# An antibody Fv against the small subunit of nitrite reductase

The target was the nitrite reductase (NADH) small subunit from Actinomycetota.

Target sequence (residues cited without a prefix): MTRWTVVCRYDDLIPERGVAALVDGEAVAVFRTHDGVLHALSNTDPFSEASVLSRGIVGDRDGAPTVASPIYKQRFDLRTGTCLDDPDVAVARYPVRVTDGIVEVGGA

Starting Fv (heavy chain H: and light chain L:, each numbered sequentially): VH: EVTLKESGPALVKPTQTLTLTCTFSGFSLDDKRVGVGWIRQPPGKALEWLANIRSDDRKKYNPSLKNRLTISKDTSKNQVVLTMTNMDPVDTATYYCARIILNAFDVWGQGTMVTVSS VL: DIQMTQSPSSLSASVGDRVTITCLASEDIYFFLAWYQQKPGKAPKLLIYAADLLESGVPSRFSGSGSGTDYTLTISSLQPEDFATYYCQQSRKKPYTFGGGTKVEIK

This is the structural model for those sequences.
């Protein structure tokens, strides 16, 4: 059964930016893209091992939304968690939803 | 249009080495985002992943078979080759190659049936 | 190894029925899951990748859902051409294991 953690109000999210939240002891980055869609990925950059992806630069590659890590700038597909710069590397994707204007992230 | 086709022997004797070639068109292994993998299916049974190769020559093998499998590529020929040593009748299966994008096999070859018997 | 338990192993349904097929992973796989359709004598065909993303050219009656260890393929209105065996596959961790398959028969 998925356990949902309240993160913030949807309207508090800045488009094209991320926030970090603690979800069942795991750091999770939540992003709102320009089209209003939410994405949740592990906040841990697997290349630097630092918890920093929420501070990354949101971008686009051929219509797919991405985030570039602030440390070494590897890019991750926000929909799938897959690293575009090293296809054998990916970050975990988490369920995310909006209920009555409140952003919630589910455990794995 | 993306296509892949498997080629190799239909019959192999026990202990022999199987060599299968995947010839593909409509994409290149110069693209860092793609790879090619091999999957087999014994008659009437579930699919089993064997090995993957990426454009940067990074290789992954099913750990239960790693000592028997070798995967390689020839980017200029649009080919990927799988070698499997010490074949046994339990290895009788249809062998598929398939393109990998986003950690999924999005286009498959038609498959080639390999029978291992004396 | 991550075990993928697929249920049911087979089912019979009528044209127009809603069909659900479930995959249970032995550990969390974080949406690293694909669904394949395989018709007799044919190679598998990708339907769904990343748990819930529809492959290009696949009819919209197919959808994927789930998270963590529990994932579902849904066919919202079964068609005669949907007679096939369906497989899930996880891509979180080697070996990239498949479920045992679900055979869907049309009544």

All structures and binding outcomes described here were computed, and none was measured.

## CDR-H3 and CDR-L1

Provided H:N103->L was present, the Fv's hold on the target was predicted to tighten. The original asparagine in CDR-H3 only grazed T82 and P87, whereas leucine packed against T82. A nonpolar side chain probably made a better partner for the threonine's methyl group. Elsewhere, H:R54 gained packing against D88 and H:K60 lost it. This mutant became the current lead.

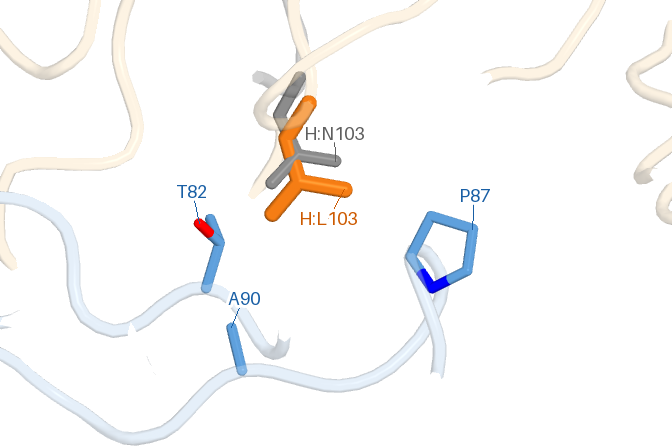
H:N103->L beside T82, P87 and A90, with the old side chain gray, the new one orange and the target residues blue. Dashes in these pictures mark polar contacts in a single prediction; the description keeps to bonds found in a majority of the models.

The mutant combining L:Y30->R and L:F31->V was predicted to be a far worse binder than the current lead. In CDR-L1, L:Y30 had rested against A92, Y94 and A108, and L:F31 against R93, Y94 and P95. The mutant could not be placed reliably, so its contacts were unknown. Losing the broad aromatic surfaces was a plausible cause, though neither substitution could be blamed alone. Both were dropped.

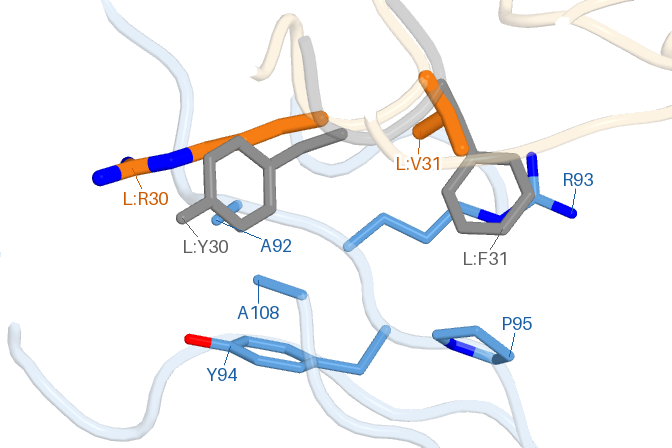
L:Y30->R and L:F31->V, overlaid on the earlier design's pose, with target residues A92, R93, Y94, P95 and A108.

## CDR-H2 and the target's D86 to D88 loop

Pairing H:R58->K with L:D52->K greatly weakened the modelled interaction. H:R58 in CDR-H2 had formed salt bridges with D86 and D88, and L:D52 in CDR-L2 had paired with R93. No dependable structure emerged, but reversing the charge at L:D52 would be expected to turn attraction to R93 into repulsion. The current lead was kept.

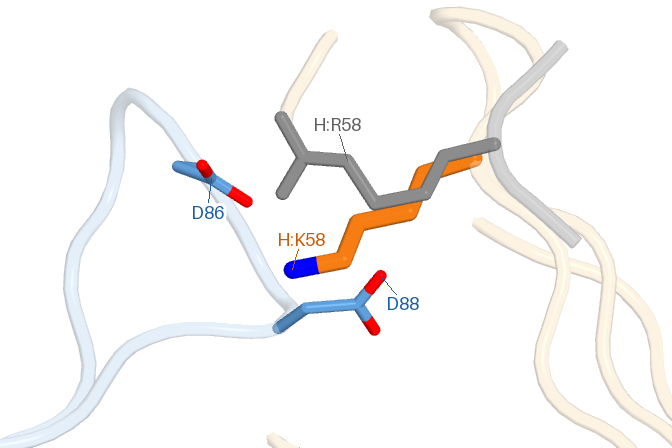
H:R58->K, overlaid on the earlier design's pose, with target residues D86 and D88.

Adding H:R58->K alone made predicted binding weaker, though by a smaller margin. Arginine had bridged to D86 and D88 and lain against D88, while lysine made no lasting contact with the target. Positive charge alone was apparently insufficient in this setting, perhaps because arginine's longer reach and broad guanidinium group engaged the carboxylates more easily. The mutant was set aside.

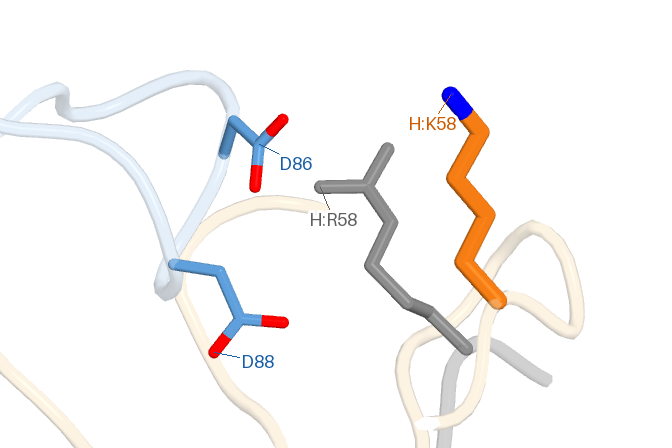
H:R58->K with target residues D86 and D88.

With H:R54->N and L:Y30->S both present, the Fv's hold was predicted to loosen sharply. H:R54 in CDR-H2 had packed against P87 and D88, hydrogen-bonded to the P87 backbone and formed a salt bridge with D88. L:Y30 had covered A92, Y94 and A108. Short polar replacements probably fell short of these surfaces, although the mutant's placement was too uncertain to show it. Neither was retained.

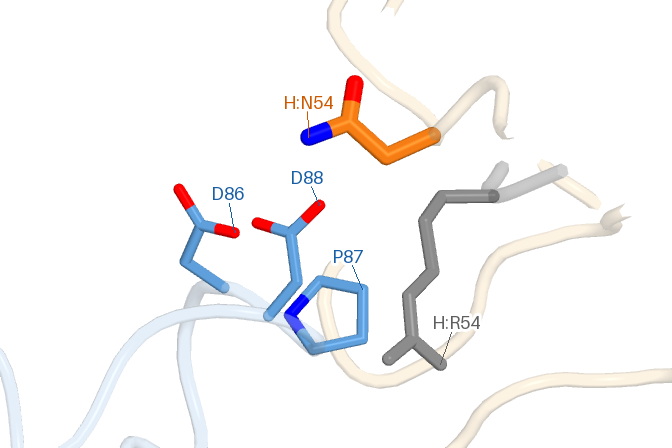
H:R54->N with target residues D86, P87 and D88.

The mutant carrying H:R58->K and L:F31->G was computed to be a much poorer binder than the current lead. It had no well-defined bound position. Lysine had already been unfavorable alone in this background, and the larger loss suggested an added cost from glycine, which had no side chain to lay against R93, Y94 and P95. The current lead stood.

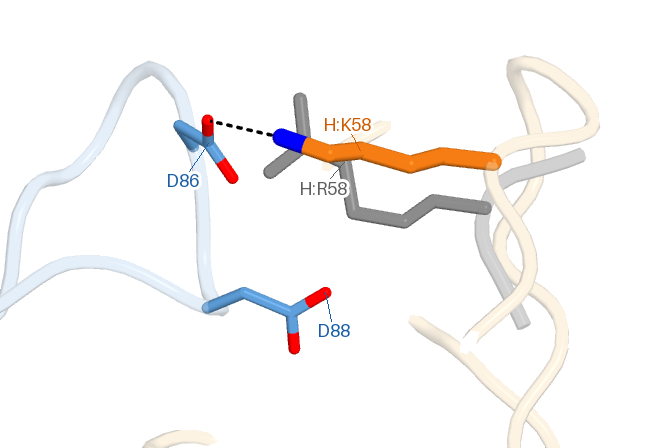
H:R58->K beside target residues D86 and D88.

Together, H:V34->I and H:R54->Y greatly strengthened the predicted interaction. Tyrosine gave up arginine's salt bridge and its hydrogen bond to the P87 backbone, but still packed against P87 and D88 and made a hydrogen bond to D88. In CDR-H1, isoleucine brushed P87, where valine had made no stable contact. H:K60 and L:K94 gained salt bridges to D88, while H:R58 stopped packing against it.

Aromatic rings often sit well against proline, so tyrosine may have suited both P87 and its acidic neighbor. Neither substitution was tried alone, however, and the credit belonged to the pair. Both entered the current lead, alongside H:L103.

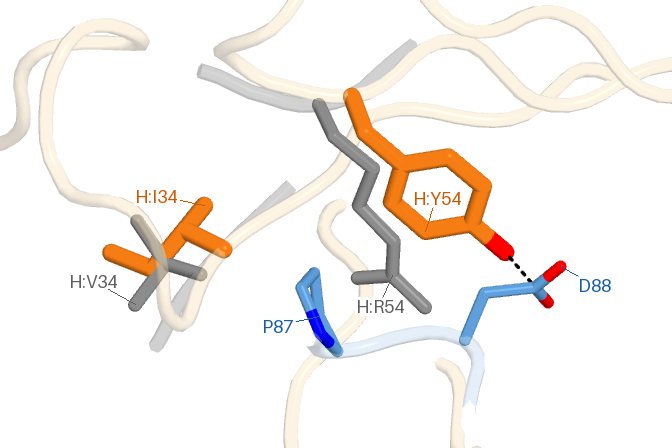
H:R54->Y and H:V34->I with target residues P87 and D88.

## CDR-H1 and its companion loops

Adding H:K32->Y and L:A50->Q made computed binding far weaker. H:K32 in CDR-H1 had formed a salt bridge with D85, despite lying near the positive R75. L:A50 in CDR-L2 had sat against T80 and shared a backbone hydrogen bond with R93. Tyrosine removed the charge, and glycine's larger relatives, such as glutamine, may have been too bulky for a site that held alanine. Without a trustworthy structure, the cause remained open. The pair was discarded.

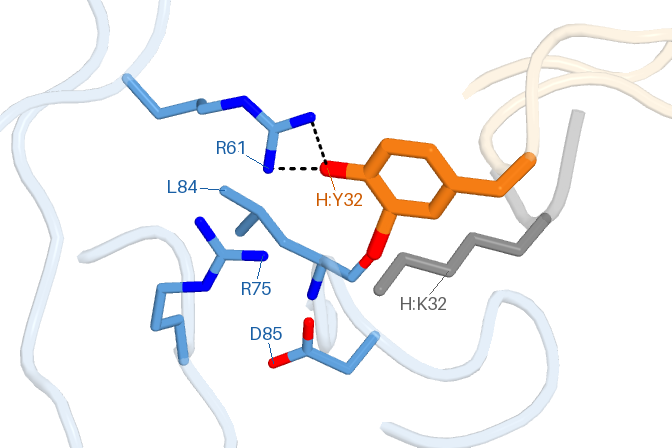
H:K32->Y with target residues R61, R75, L84 and D85.

When H:R33->W and H:R58->Y were present, the Fv's grip was expected to slacken greatly. Replacing H:R33 in CDR-H1 removed a positive charge close to R61, but replacing H:R58 removed the charge that paired with D86 and D88. That loss, or the bulk of the new rings, may have outweighed any relief from repulsion. The complex could not be modelled with confidence, and the current lead was unchanged.

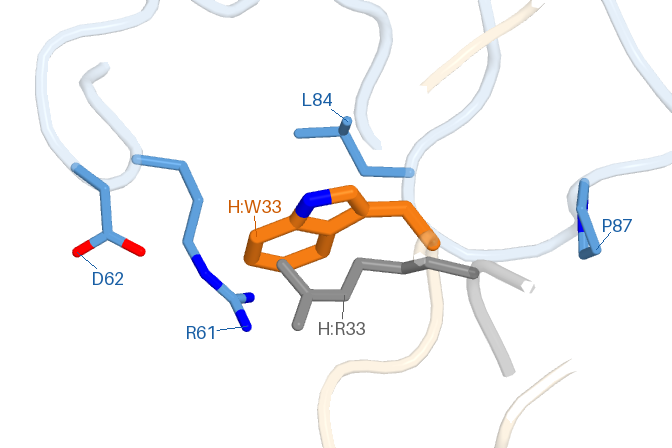
H:R33->W with target residues R61, D62, L84 and P87.

## The CDR-L1 aromatics and the acidic loop

The L:F31->M mutant was predicted to be a far worse binder than the current lead. Methionine lay against R93, Y94 and P95, just as phenylalanine had. H:R58 even gained packing against P87, and the framework residue L:S67 gained a hydrogen bond to T2 and packing against P95. The contacts therefore did not explain the loss, though a flat, rigid ring may have fitted better than a flexible chain. Phenylalanine stayed.

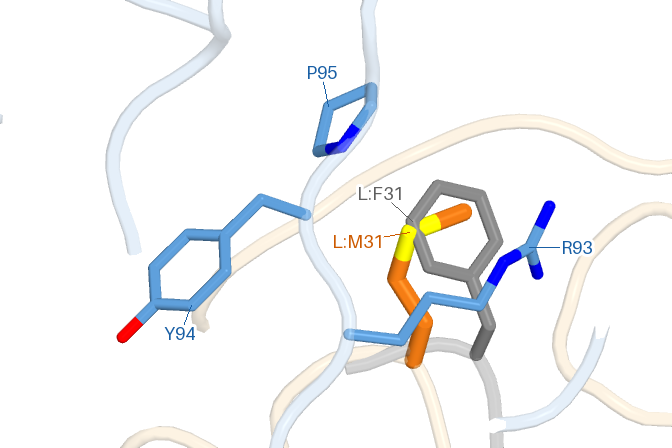
L:F31->M with target residues R93, Y94 and P95.

The combination of H:D56->E, H:R58->K and H:I101->L strengthened the modelled interaction. Neither H:56 in CDR-H2 nor H:101 in CDR-H3 touched the target consistently, before or after. This time H:K58 kept the salt bridges to D86 and D88 and also packed against D88. H:R33 gained a salt bridge to D62, while H:L102 no longer packed against T82.

Lysine's different behavior suggested that its fit depended on its surroundings, which now included H:Y54 and H:E56. No single substitution could be credited, and all three passed into the current lead.

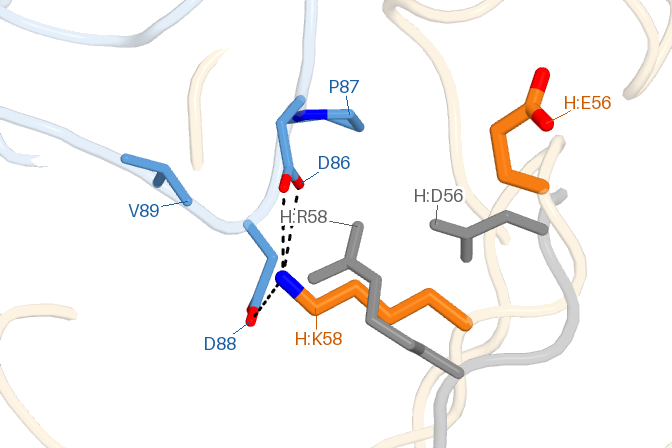
H:R58->K and H:D56->E with target residues D86, P87, D88 and V89.

Introducing L:Y30->W made predicted binding much weaker. Tyrosine had spanned A92, Y94 and A108, whereas tryptophan packed only against A92. Its neighbors were affected too, as L:D28 lost its packing against A108 and L:F32 against A92. The larger ring seemed to disturb the seating of CDR-L1, implying that aromatic character alone was not enough. Tyrosine was kept.

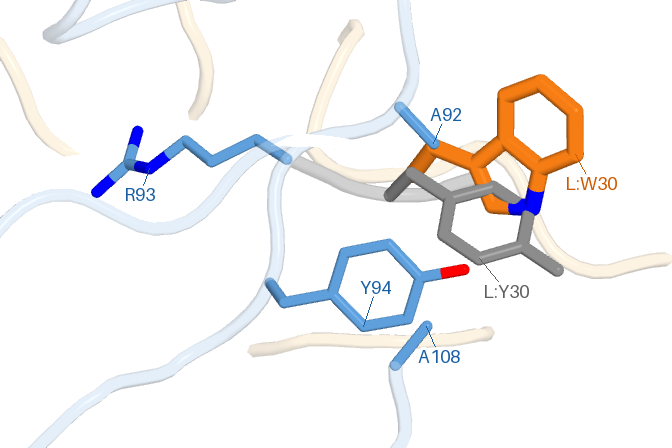
L:Y30->W with target residues A92, R93, Y94 and A108.

With H:K58->L and L:L53->D in place, the Fv's hold was predicted to loosen markedly. Leucine merely skimmed D86 and D88, where lysine had formed salt bridges. In CDR-L2, aspartate exchanged packing against R79 for a salt bridge to R93. H:L103 shifted from T82 to D88, H:R33 lost its bridge to D62, and L:D28 lost its packing against A108. The new ion pair apparently could not repay these losses, and neither substitution was adopted.

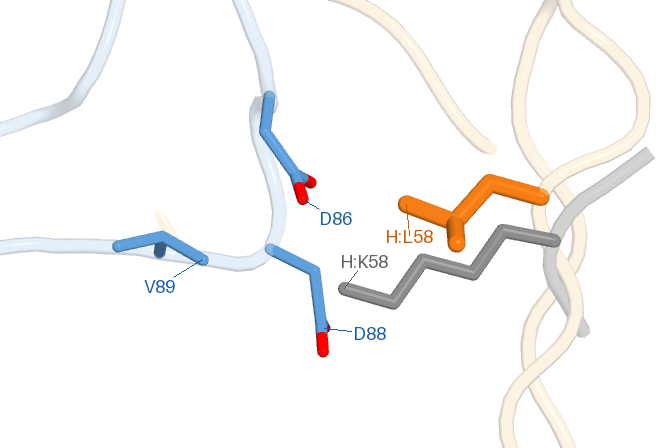
H:K58->L with target residues D86, D88 and V89.

The L:Y96->F mutant was computed to be about as good a binder as the current lead. The CDR-L3 tyrosine had hydrogen-bonded to D88, while phenylalanine, lacking the hydroxyl, made no persistent contact. That bond seemed to contribute little, perhaps because D88 had other polar partners. The current lead kept its tyrosine.

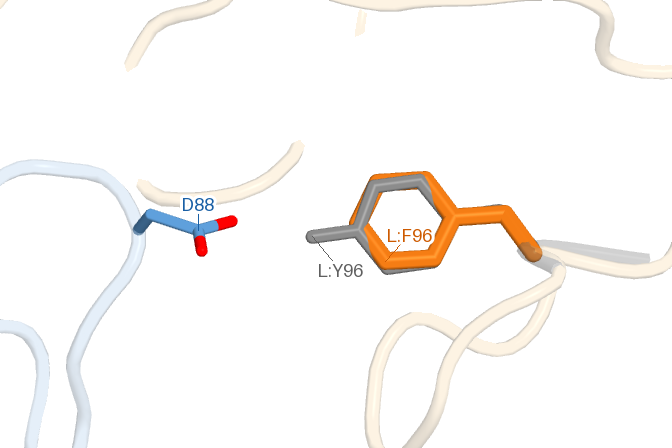
L:Y96->F with target residue D88.

Combining H:R33->M with L:F31->M greatly weakened the predicted interaction. H:M33 lost the salt bridge to D62 and made only glancing contact with R61, L84 and P87. L:M31 again lay against R93, Y94 and P95, and L:S67 again reached T2 and P95. L:Y30 gained a hydrogen bond to E26 but stopped packing against A108, and L:L53 lost its packing against R79. Because L:F31->M had been very costly alone, the share due to H:R33->M was unclear. Both were dropped.

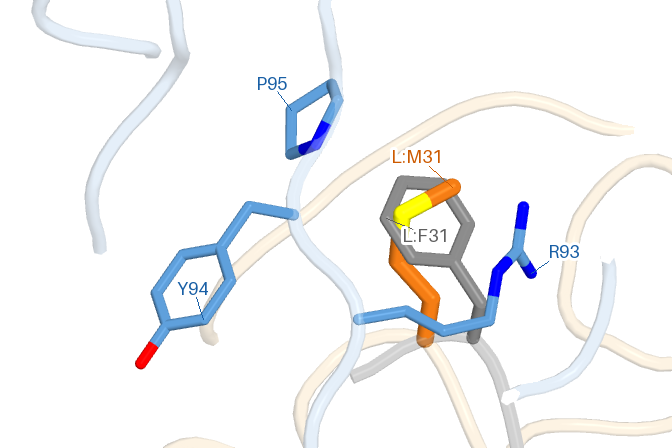
L:F31->M beside target residues R93, Y94 and P95.

## The interface as a whole

The best design carried H:V34->I, H:R54->Y, H:D56->E, H:R58->K, H:I101->L and H:N103->L, with the light chain unchanged. It was predicted to bind far better than the starting Fv, and its interface was modelled with confidence.

Its sequence was: VH: EVTLKESGPALVKPTQTLTLTCTFSGFSLDDKRIGVGWIRQPPGKALEWLANIYSEDKKKYNPSLKNRLTISKDTSKNQVVLTMTNMDPVDTATYYCARILLLAFDVWGQGTMVTVSS VL: DIQMTQSPSSLSASVGDRVTITCLASEDIYFFLAWYQQKPGKAPKLLIYAADLLESGVPSRFSGSGSGTDYTLTISSLQPEDFATYYCQQSRKKPYTFGGGTKVEIK

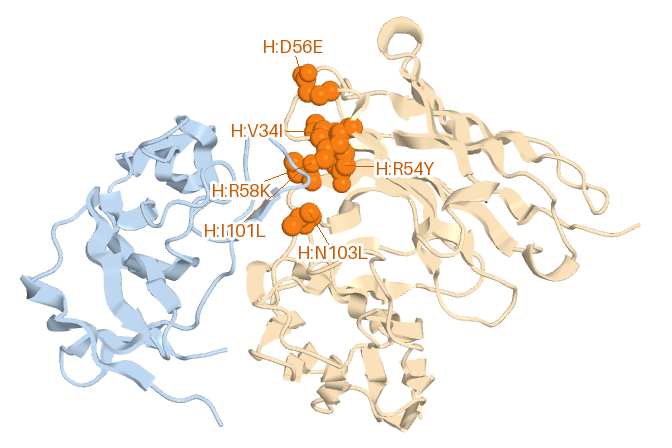
The whole final complex, with the target pale blue, the binder pale orange and the side chains that differ from the start as orange spheres.

At the target's D86 to D88 loop, the predictions favored positive charge combined with close packing. H:58 was best served by a basic residue, with the choice of arginine or lysine depending on the background. Tyrosine at H:54, introduced with isoleucine at H:34, covered P87 and hydrogen-bonded to D88, which H:K60 and L:K94 also engaged. The hydroxyl of L:Y96 appeared dispensable. Against T82, leucine was preferred to asparagine at H:103.

Along A92 to P95 and at A108, the predictions favored rings of a particular shape: tyrosine at L:30 and phenylalanine at L:31. They also supported keeping the small L:A50 against T80, the acidic L:D52 by R93, the nonpolar L:L53 against R79 and the basic H:K32 and H:R33, although these were changed only in combinations.

The changes to avoid, by these predictions, were removing the CDR-L1 rings, enlarging L:Y30, making L:F31 flexible and leaving H:58 uncharged.